Designing a nanobody against a TfoX C-terminal domain-containing protein

The binder covers a mostly helical surface toward the C-terminal end of a TfoX C-terminal domain-containing protein from Saccharospirillum, where nonpolar side chains lie among charged ones. All structures and changes in binding described here come from computation, not measurement.

Target sequence: MLIKKLKGLGPKSAQMLLSIGIRSREDLERIGPVRAYALLQQEQPATTSLNLLYAMVGALENRHWASITHEEKARLLMELESYKELNSVLKDSDPDAQL

Starting nanobody: DVQLVESGGGLVQAGGSLGLSCAASGTIYRVNLMGWYRQAPGKQREMVATSVSSGRTNYADSAKGRFTISRDNAKNTVYLQMNSLKPEDTAVYYCNYAESDRSRNFGSYWGQGTQVTVSS

Structure prediction before any mutation:
């Protein structure tokens, strides 16, 4: 399914996600919203907001991003920090390991 | 997939000590991050301490000097030694396991939690 057809995502989100190799719902499911957000934040910091992280989660669950609870948001932010820590460790121990 | 089994929670008096354990099983990546998070009633879940499989650790300010995270990589088990416990440490303590690799796979798995109650 095309990204722009997912609930809460549109043509602008689809263009952003394409820039990091995400063309479809299946690609977004495989990579996951946390990794996708981290890549976008690195590639396009001026246009990437936490609402996009929540929108990607909502899109995969067929939910409005505004329905993502405070507990879910807190957990997503913790997972984002875990991803960044792991990426740092992998880069230090293997320069060819990129996430 | 990864399954987590937490243990060691309970009731303890203020000033006391308690040790938590979390064993991970399933498909375990050599480079991983395990940690302890807690959630008190009416509050958001917060980090307490984390340990990378290579040995690097991080602590929340509230845990520094009182709590020690350690791990046994052969058993894929992380421990949290909690000393000088205070009533404000009362919470459900959750274990988390996170992994990532060069193939862009990222996984994060949570335990069911273990209750720690510190009475005055």
């Amino acid at each position: 399914m095309l990204i722009k057809k997912l609930k809460g995502l549109g043509p602008k989100s689809a263009q952003m996600l394409l820039s990091i190799g995400i063309r479809s719902r299946e690609d977004l499911e495989r990579i996951g919203p946390v990794r996708a957000y981290a890549l976008l934040q690195q590639e396009q910091p001026a246009t990437t907001s936490l609402n996009l992280l929540y929108a990607m989660v909502g899109a995969l669950e067929n939910r409005h991003w505004a329905s993502i609870t405070h507990e879910e948001k807190a957990r997503l932010l913790m997972e984002l920090e875990s991803y960044k820590e792991l990426n740092s460790v992998l880069k230090d121990s293997d320069p060819d390991a990129q996430l | 997939d990864v399954q987590l089994v937490e243990s060691g929670g309970g009731l303890v008096q203020a000033g006391g000590s308690l040790g938590l354990s979390c064993a991970a099983s399933g498909t375990i990546y050599r480079v991983n991050l395990m940690g302890w998070y807690r959630q008190a009633p009416g509050k958001q879940r917060e980090m307490v301490a984390t340990s990378v499989s290579s040995g690097r650790t991080n602590y929340a300010d509230s845990a520094k000097g009182r709590f020690t995270i350690s791990r046994d990589n052969a058993k894929n088990t992380v421990y949290l030694q909690m000393n000088s416990l205070k009533p404000e440490d009362t919470a459900v303590y959750y274990c988390n396991y996170a992994e990532s690799d060069r193939s862009r796979n990222f996984g994060s798995y949570w335990g069911q939690g273990t209750q720690v109650t510190v009475s005055s």

Numbering runs sequentially along each chain, with no antibody scheme. At the start, the binder's CDR1 and CDR2 lie against target S82, E85, L86, V89 and L90. CDR3 reaches target R35, E79 and Y83, among others, while the framework covers target M78. Every edit is in the binder, and each mutant is made from and compared with the working design, the best so far.

1. Would ordering V52W with S103I give a better binder? No, a far worse one is predicted. Binder V52 rests on target E85 and V89, while binder S103 only grazes target R35. The mutant cannot be placed reliably, perhaps because tryptophan overfills the space that valine occupies.

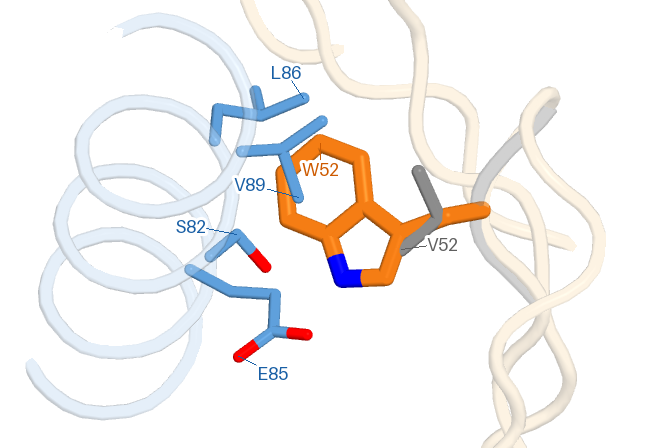
V52W laid onto the earlier pose near target E85 and V89, with the old side chain gray, the new one orange and target residues blue. These views use one predicted model apiece and draw its polar contacts as dashes; the discussion ignores those that don't recur across predictions.

2. Is the mutant with N32W and N105W predicted to be the better binder? No, predicted much worse. The original asparagines lightly touch the target, N32 at its L86 and N105 at its R30 and R35. No dependable pose emerges, and two large rings may be too much for these margins.

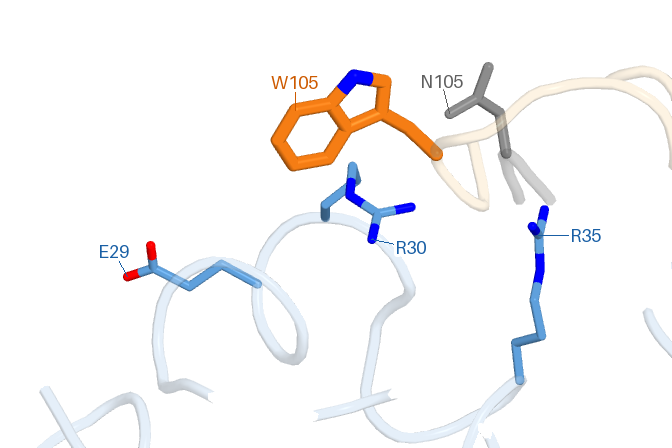
N105W laid onto the earlier pose near target E29, R30 and R35.

3. True or false: D101G with R102T changes binding very little? False; predicted binding deteriorates. Binder D101 brushes target L90 and binder R102 has no lasting contact, so the old contacts do not explain the loss. The mutant's placement is uncertain.

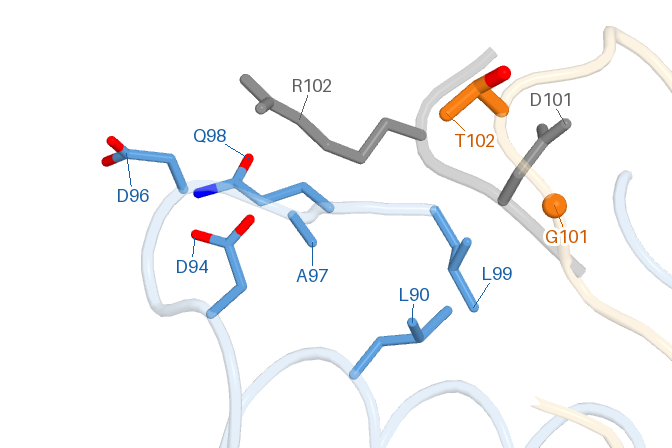
D101G and R102T laid onto the earlier pose near target L90, D94 and Q98.

4. Is R104G with F106L a gain or a loss for binding? Seemingly a loss, as modelled. Binder F106 contacts target V34, E79, S82, Y83 and L86, of which leucine keeps E79 and Y83. Glycine gives up a backbone hydrogen bond to target R35. Binder R45 also loses its salt bridge to target E71, and binder S108 its hydrogen bond to target E79. Either edit could be responsible.

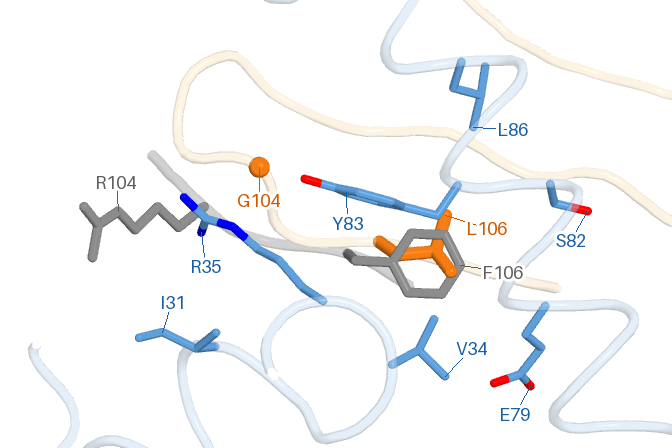
R104G and F106L with target R35, E79 and Y83.

5. Is S100T with F106G an improvement over the working design? No, it is a large predicted step backward. Binder S100 sits against target L86 and L99, and threonine adds just a methyl group. Glycine removes the whole F106 ring, which seems the likelier cause, although there is no trustworthy pose to check.

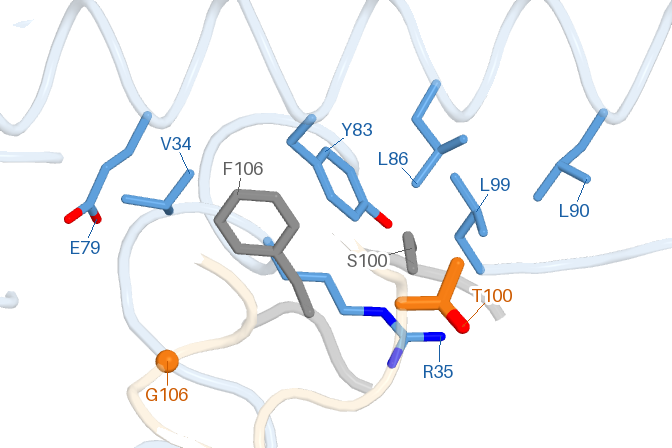
S100T and F106G with target V34, Y83, L86 and L99.

6. Would ordering S54D with S108R give a better binder? No, it is expected to be worse. Binder S54 skims target V89, and binder S108 hydrogen-bonds to target E79. The new contacts are unresolved, but arginine may be too long to replace serine here, despite its complementary charge.

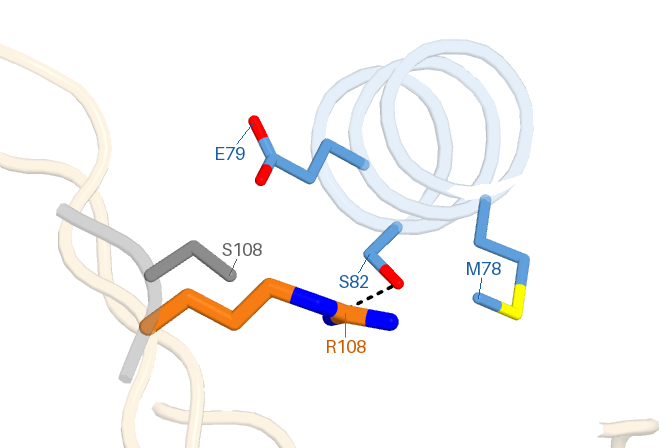
S108R with target M78, E79 and S82.

7. Is the mutant with N32F and R56T predicted to bind better? No, far worse. Threonine cannot make the salt bridge that joins binder R56 to target E85, and phenylalanine adds bulk where binder N32 just reaches target L86. Either may explain why the model finds no convincing fit.

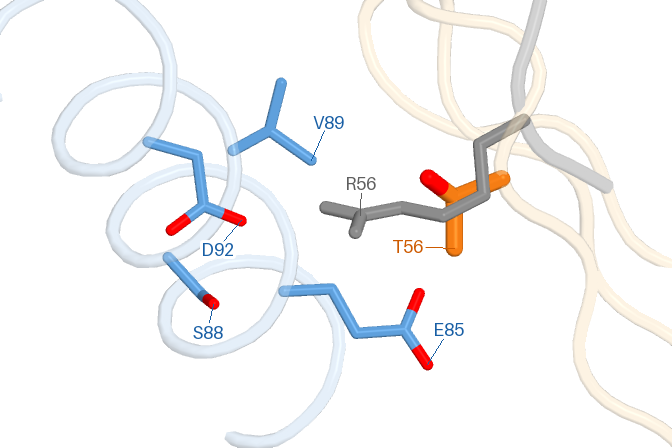
R56T with target E85, S88 and V89.

8. True or false: R102M with F106I leaves binding much as it is? False; computed binding falls sharply. Binder R102 has no steady partner, so suspicion falls on position 106. The mutant's pose is unclear, but branched isoleucine may be a poor substitute for a flat ring against target V34 and Y83.

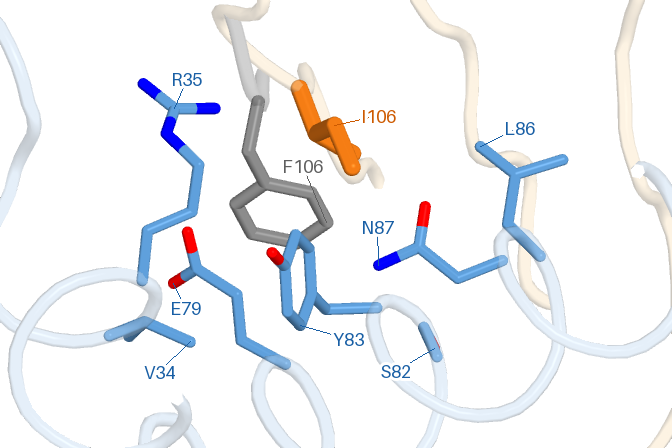
F106I with target V34, E79, Y83 and L86.

9. Is L33I with S54Y a gain or a loss? Seemingly neither; the prediction is a wash. Isoleucine keeps leucine's contacts with target S82, E85 and L86, as suits a similar nonpolar side chain. Tyrosine finds no stable partner where serine grazed target V89. Binder V31 gains contact with that valine, but the working design stays unchanged.

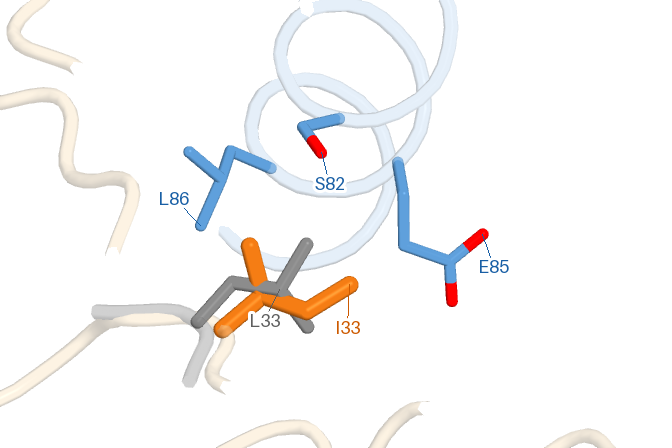
L33I with target S82, E85 and L86.

10. Is V31S with A98L an improvement? No, it is a major setback in predicted binding. Binder V31 leans on target L90, and binder A98 lies just within reach of target S82 and L86. No reliable pose results. Serine may weaken a nonpolar contact, while leucine may crowd the helix.

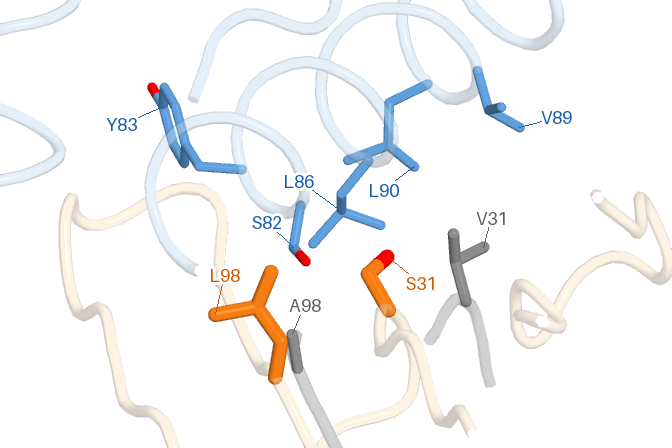
V31S and A98L with target S82, L86 and L90.

11. Would ordering V31D with F106S give a better binder? No, the prediction is much worse. Both edits put polar groups where nonpolar ones meet the target, position 31 at its L90 and position 106 around its Y83. Lost hydrophobic packing is a plausible cause, though the new arrangement is uncertain.

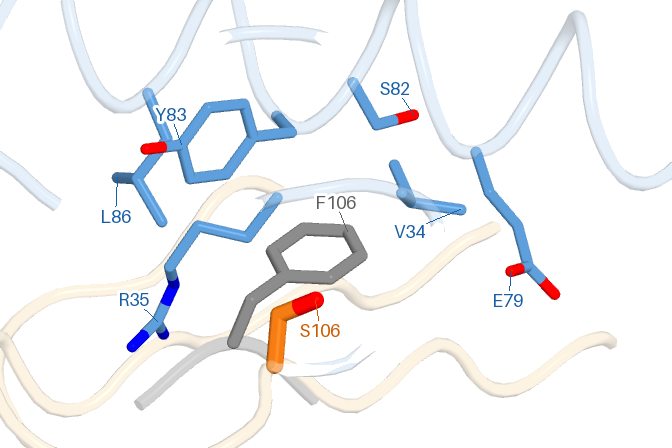
F106S with target V34, Y83 and L86.

12. Is the mutant with V31I and R104A predicted to be the better binder? No, predicted comparable, and it is not kept. Isoleucine retains target L90 and adds target V89. Alanine preserves both the packing and the backbone hydrogen bond with target R35, suggesting that the long side chain of binder R104 is dispensable.

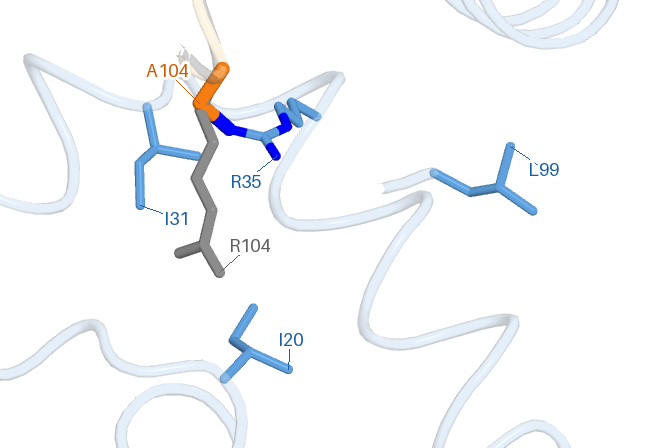
R104A with target I31 and R35.

13. True or false: D101V with R104Y makes little difference? False; modelled binding weakens. Valine removes a charge near target L90, and tyrosine replaces the arginine lying against target R35. Without a credible pose, the contacts cannot say which matters.

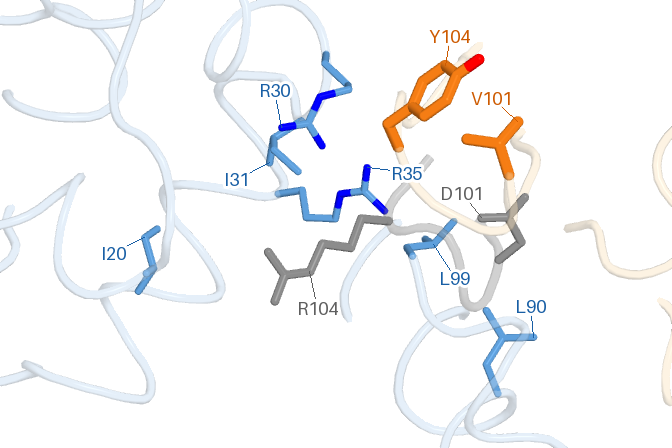
D101V and R104Y with target R35, L90 and L99.

14. Is R104W with N105D a gain or a loss? Seemingly a loss, by prediction. Binder R104 meets target R35, and binder N105 brushes target R30 and R35. Aspartate might suit those arginines, yet the mutant has no well-defined placement, and the cause remains open.

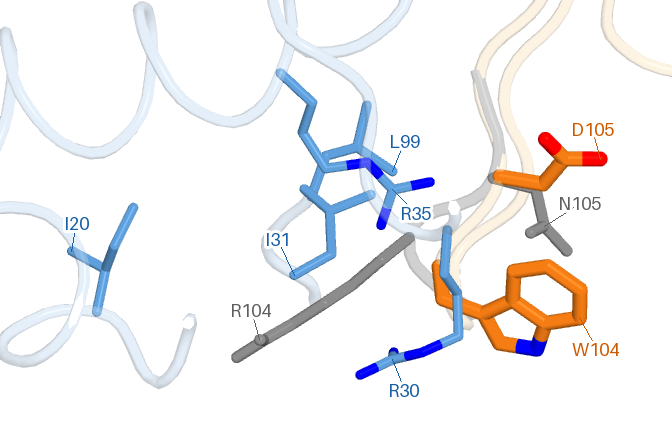
R104W and N105D with target R30, I31 and R35.

15. Is L33I with R104Y an improvement? Yes, a predicted improvement, and both edits enter the working design. Position 104 leaves target R35 for target N87, L90 and A97, where a ring can cover nonpolar surface. Position 33 keeps only target L86, and target V89 trades binder V52 for binder V31. Each edit has appeared with another partner without a gain, so the benefit seems to depend on context.

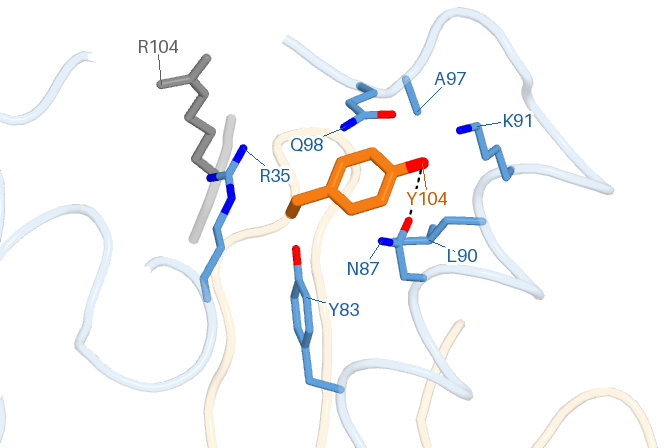
R104Y with target R35, N87, L90 and A97.

16. Would ordering S103N with Y104G give a better binder? Yes, a better one is predicted, and both edits are carried forward. Position 103 keeps the backbone hydrogen bond to target R35 that it has in the working design. Glycine sheds the tyrosine's contacts and makes another backbone hydrogen bond to that arginine. Its flexibility may help the loop settle, though asparagine could share the credit.

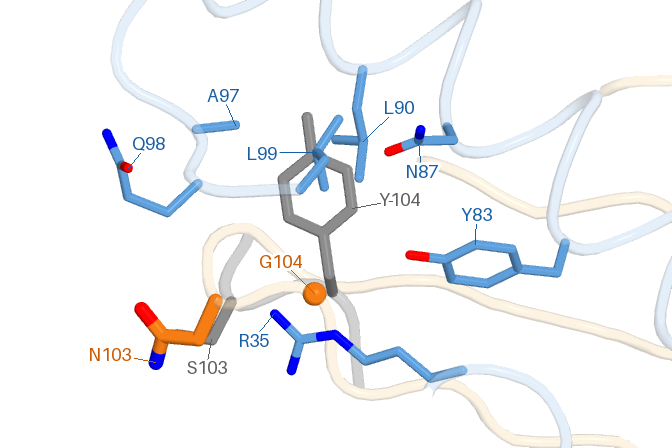
S103N and Y104G with target R35, N87 and L90.

17. Is the mutant with Y29R and D101E predicted to bind better? No, about equally, so neither edit stays. Position 29 has no steady contact before or after, and glutamate grazes target L90 as aspartate does. Binder I33 gains contact with target E85, while binder N103 loses its bond to target R35.

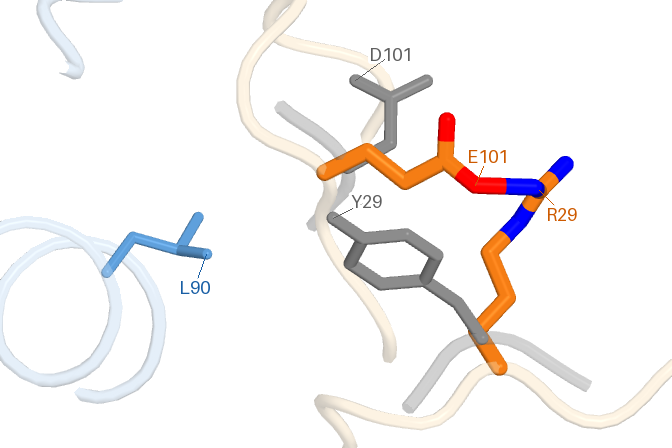
Y29R and D101E with target L90.

18. True or false: Y29L with S100L changes binding very little? False; predicted binding improves, and both edits are kept. Binder S100 contacts only target L86, whereas leucine reaches target Y83, L86, N87, L90 and L99. Target L86 also gains binder V31 and loses binder F106. Filling this largely nonpolar patch probably explains the gain, since position 29 still has no steady contact, but neither edit is tested alone.

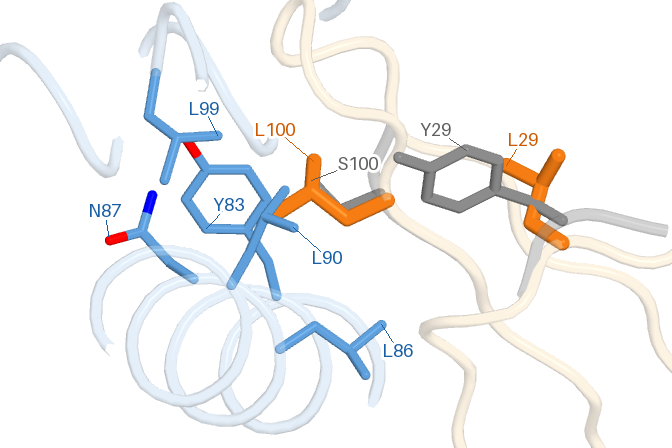
S100L and Y29L with target Y83, L86, L90 and L99.

The best design carries Y29L, L33I, S100L, S103N and R104G. It is predicted to bind far better than the start, and its interface is modelled with confidence.

Final nanobody: DVQLVESGGGLVQAGGSLGLSCAASGTILRVNIMGWYRQAPGKQREMVATSVSSGRTNYADSAKGRFTISRDNAKNTVYLQMNSLKPEDTAVYYCNYAELDRNGNFGSYWGQGTQVTVSS

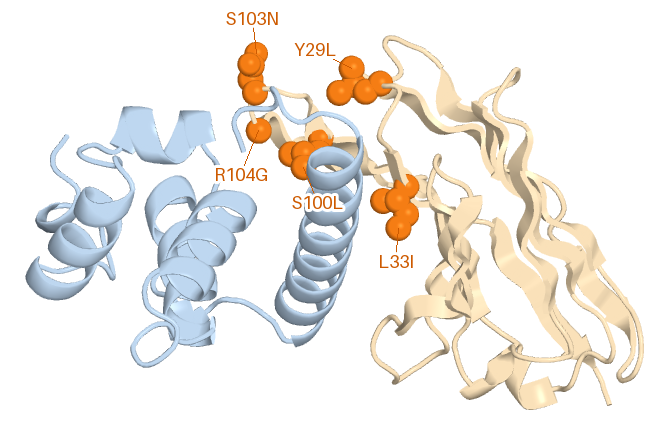
The final complex, with the target pale blue, the binder pale orange and side chains that differ from the start as orange spheres.

Because the edits come in pairs, preferences at single positions are inferences. The predictions favor nonpolar cover along the target helix from Y83 to L90, supplied by binder V31, I33, L100 and F106. They also favor a CDR3 that makes backbone hydrogen bonds to target R35, here through binder N103 and G104.

Around this core, the favored design has binder Y37, R45 and W110 against target M78, and gives the target's acids polar partners. Target E79 pairs with binder S108 and W110, target E85 with binder R56 and N58, and target D94 with binder R102.

The predictions argue against replacing binder F106, since every mutant lacking it fares worse. More tentatively, they disfavor polar residues at binder position 31, bulky ones at 32, 52, 98 and 108, and the loss of arginine at 56 or 102.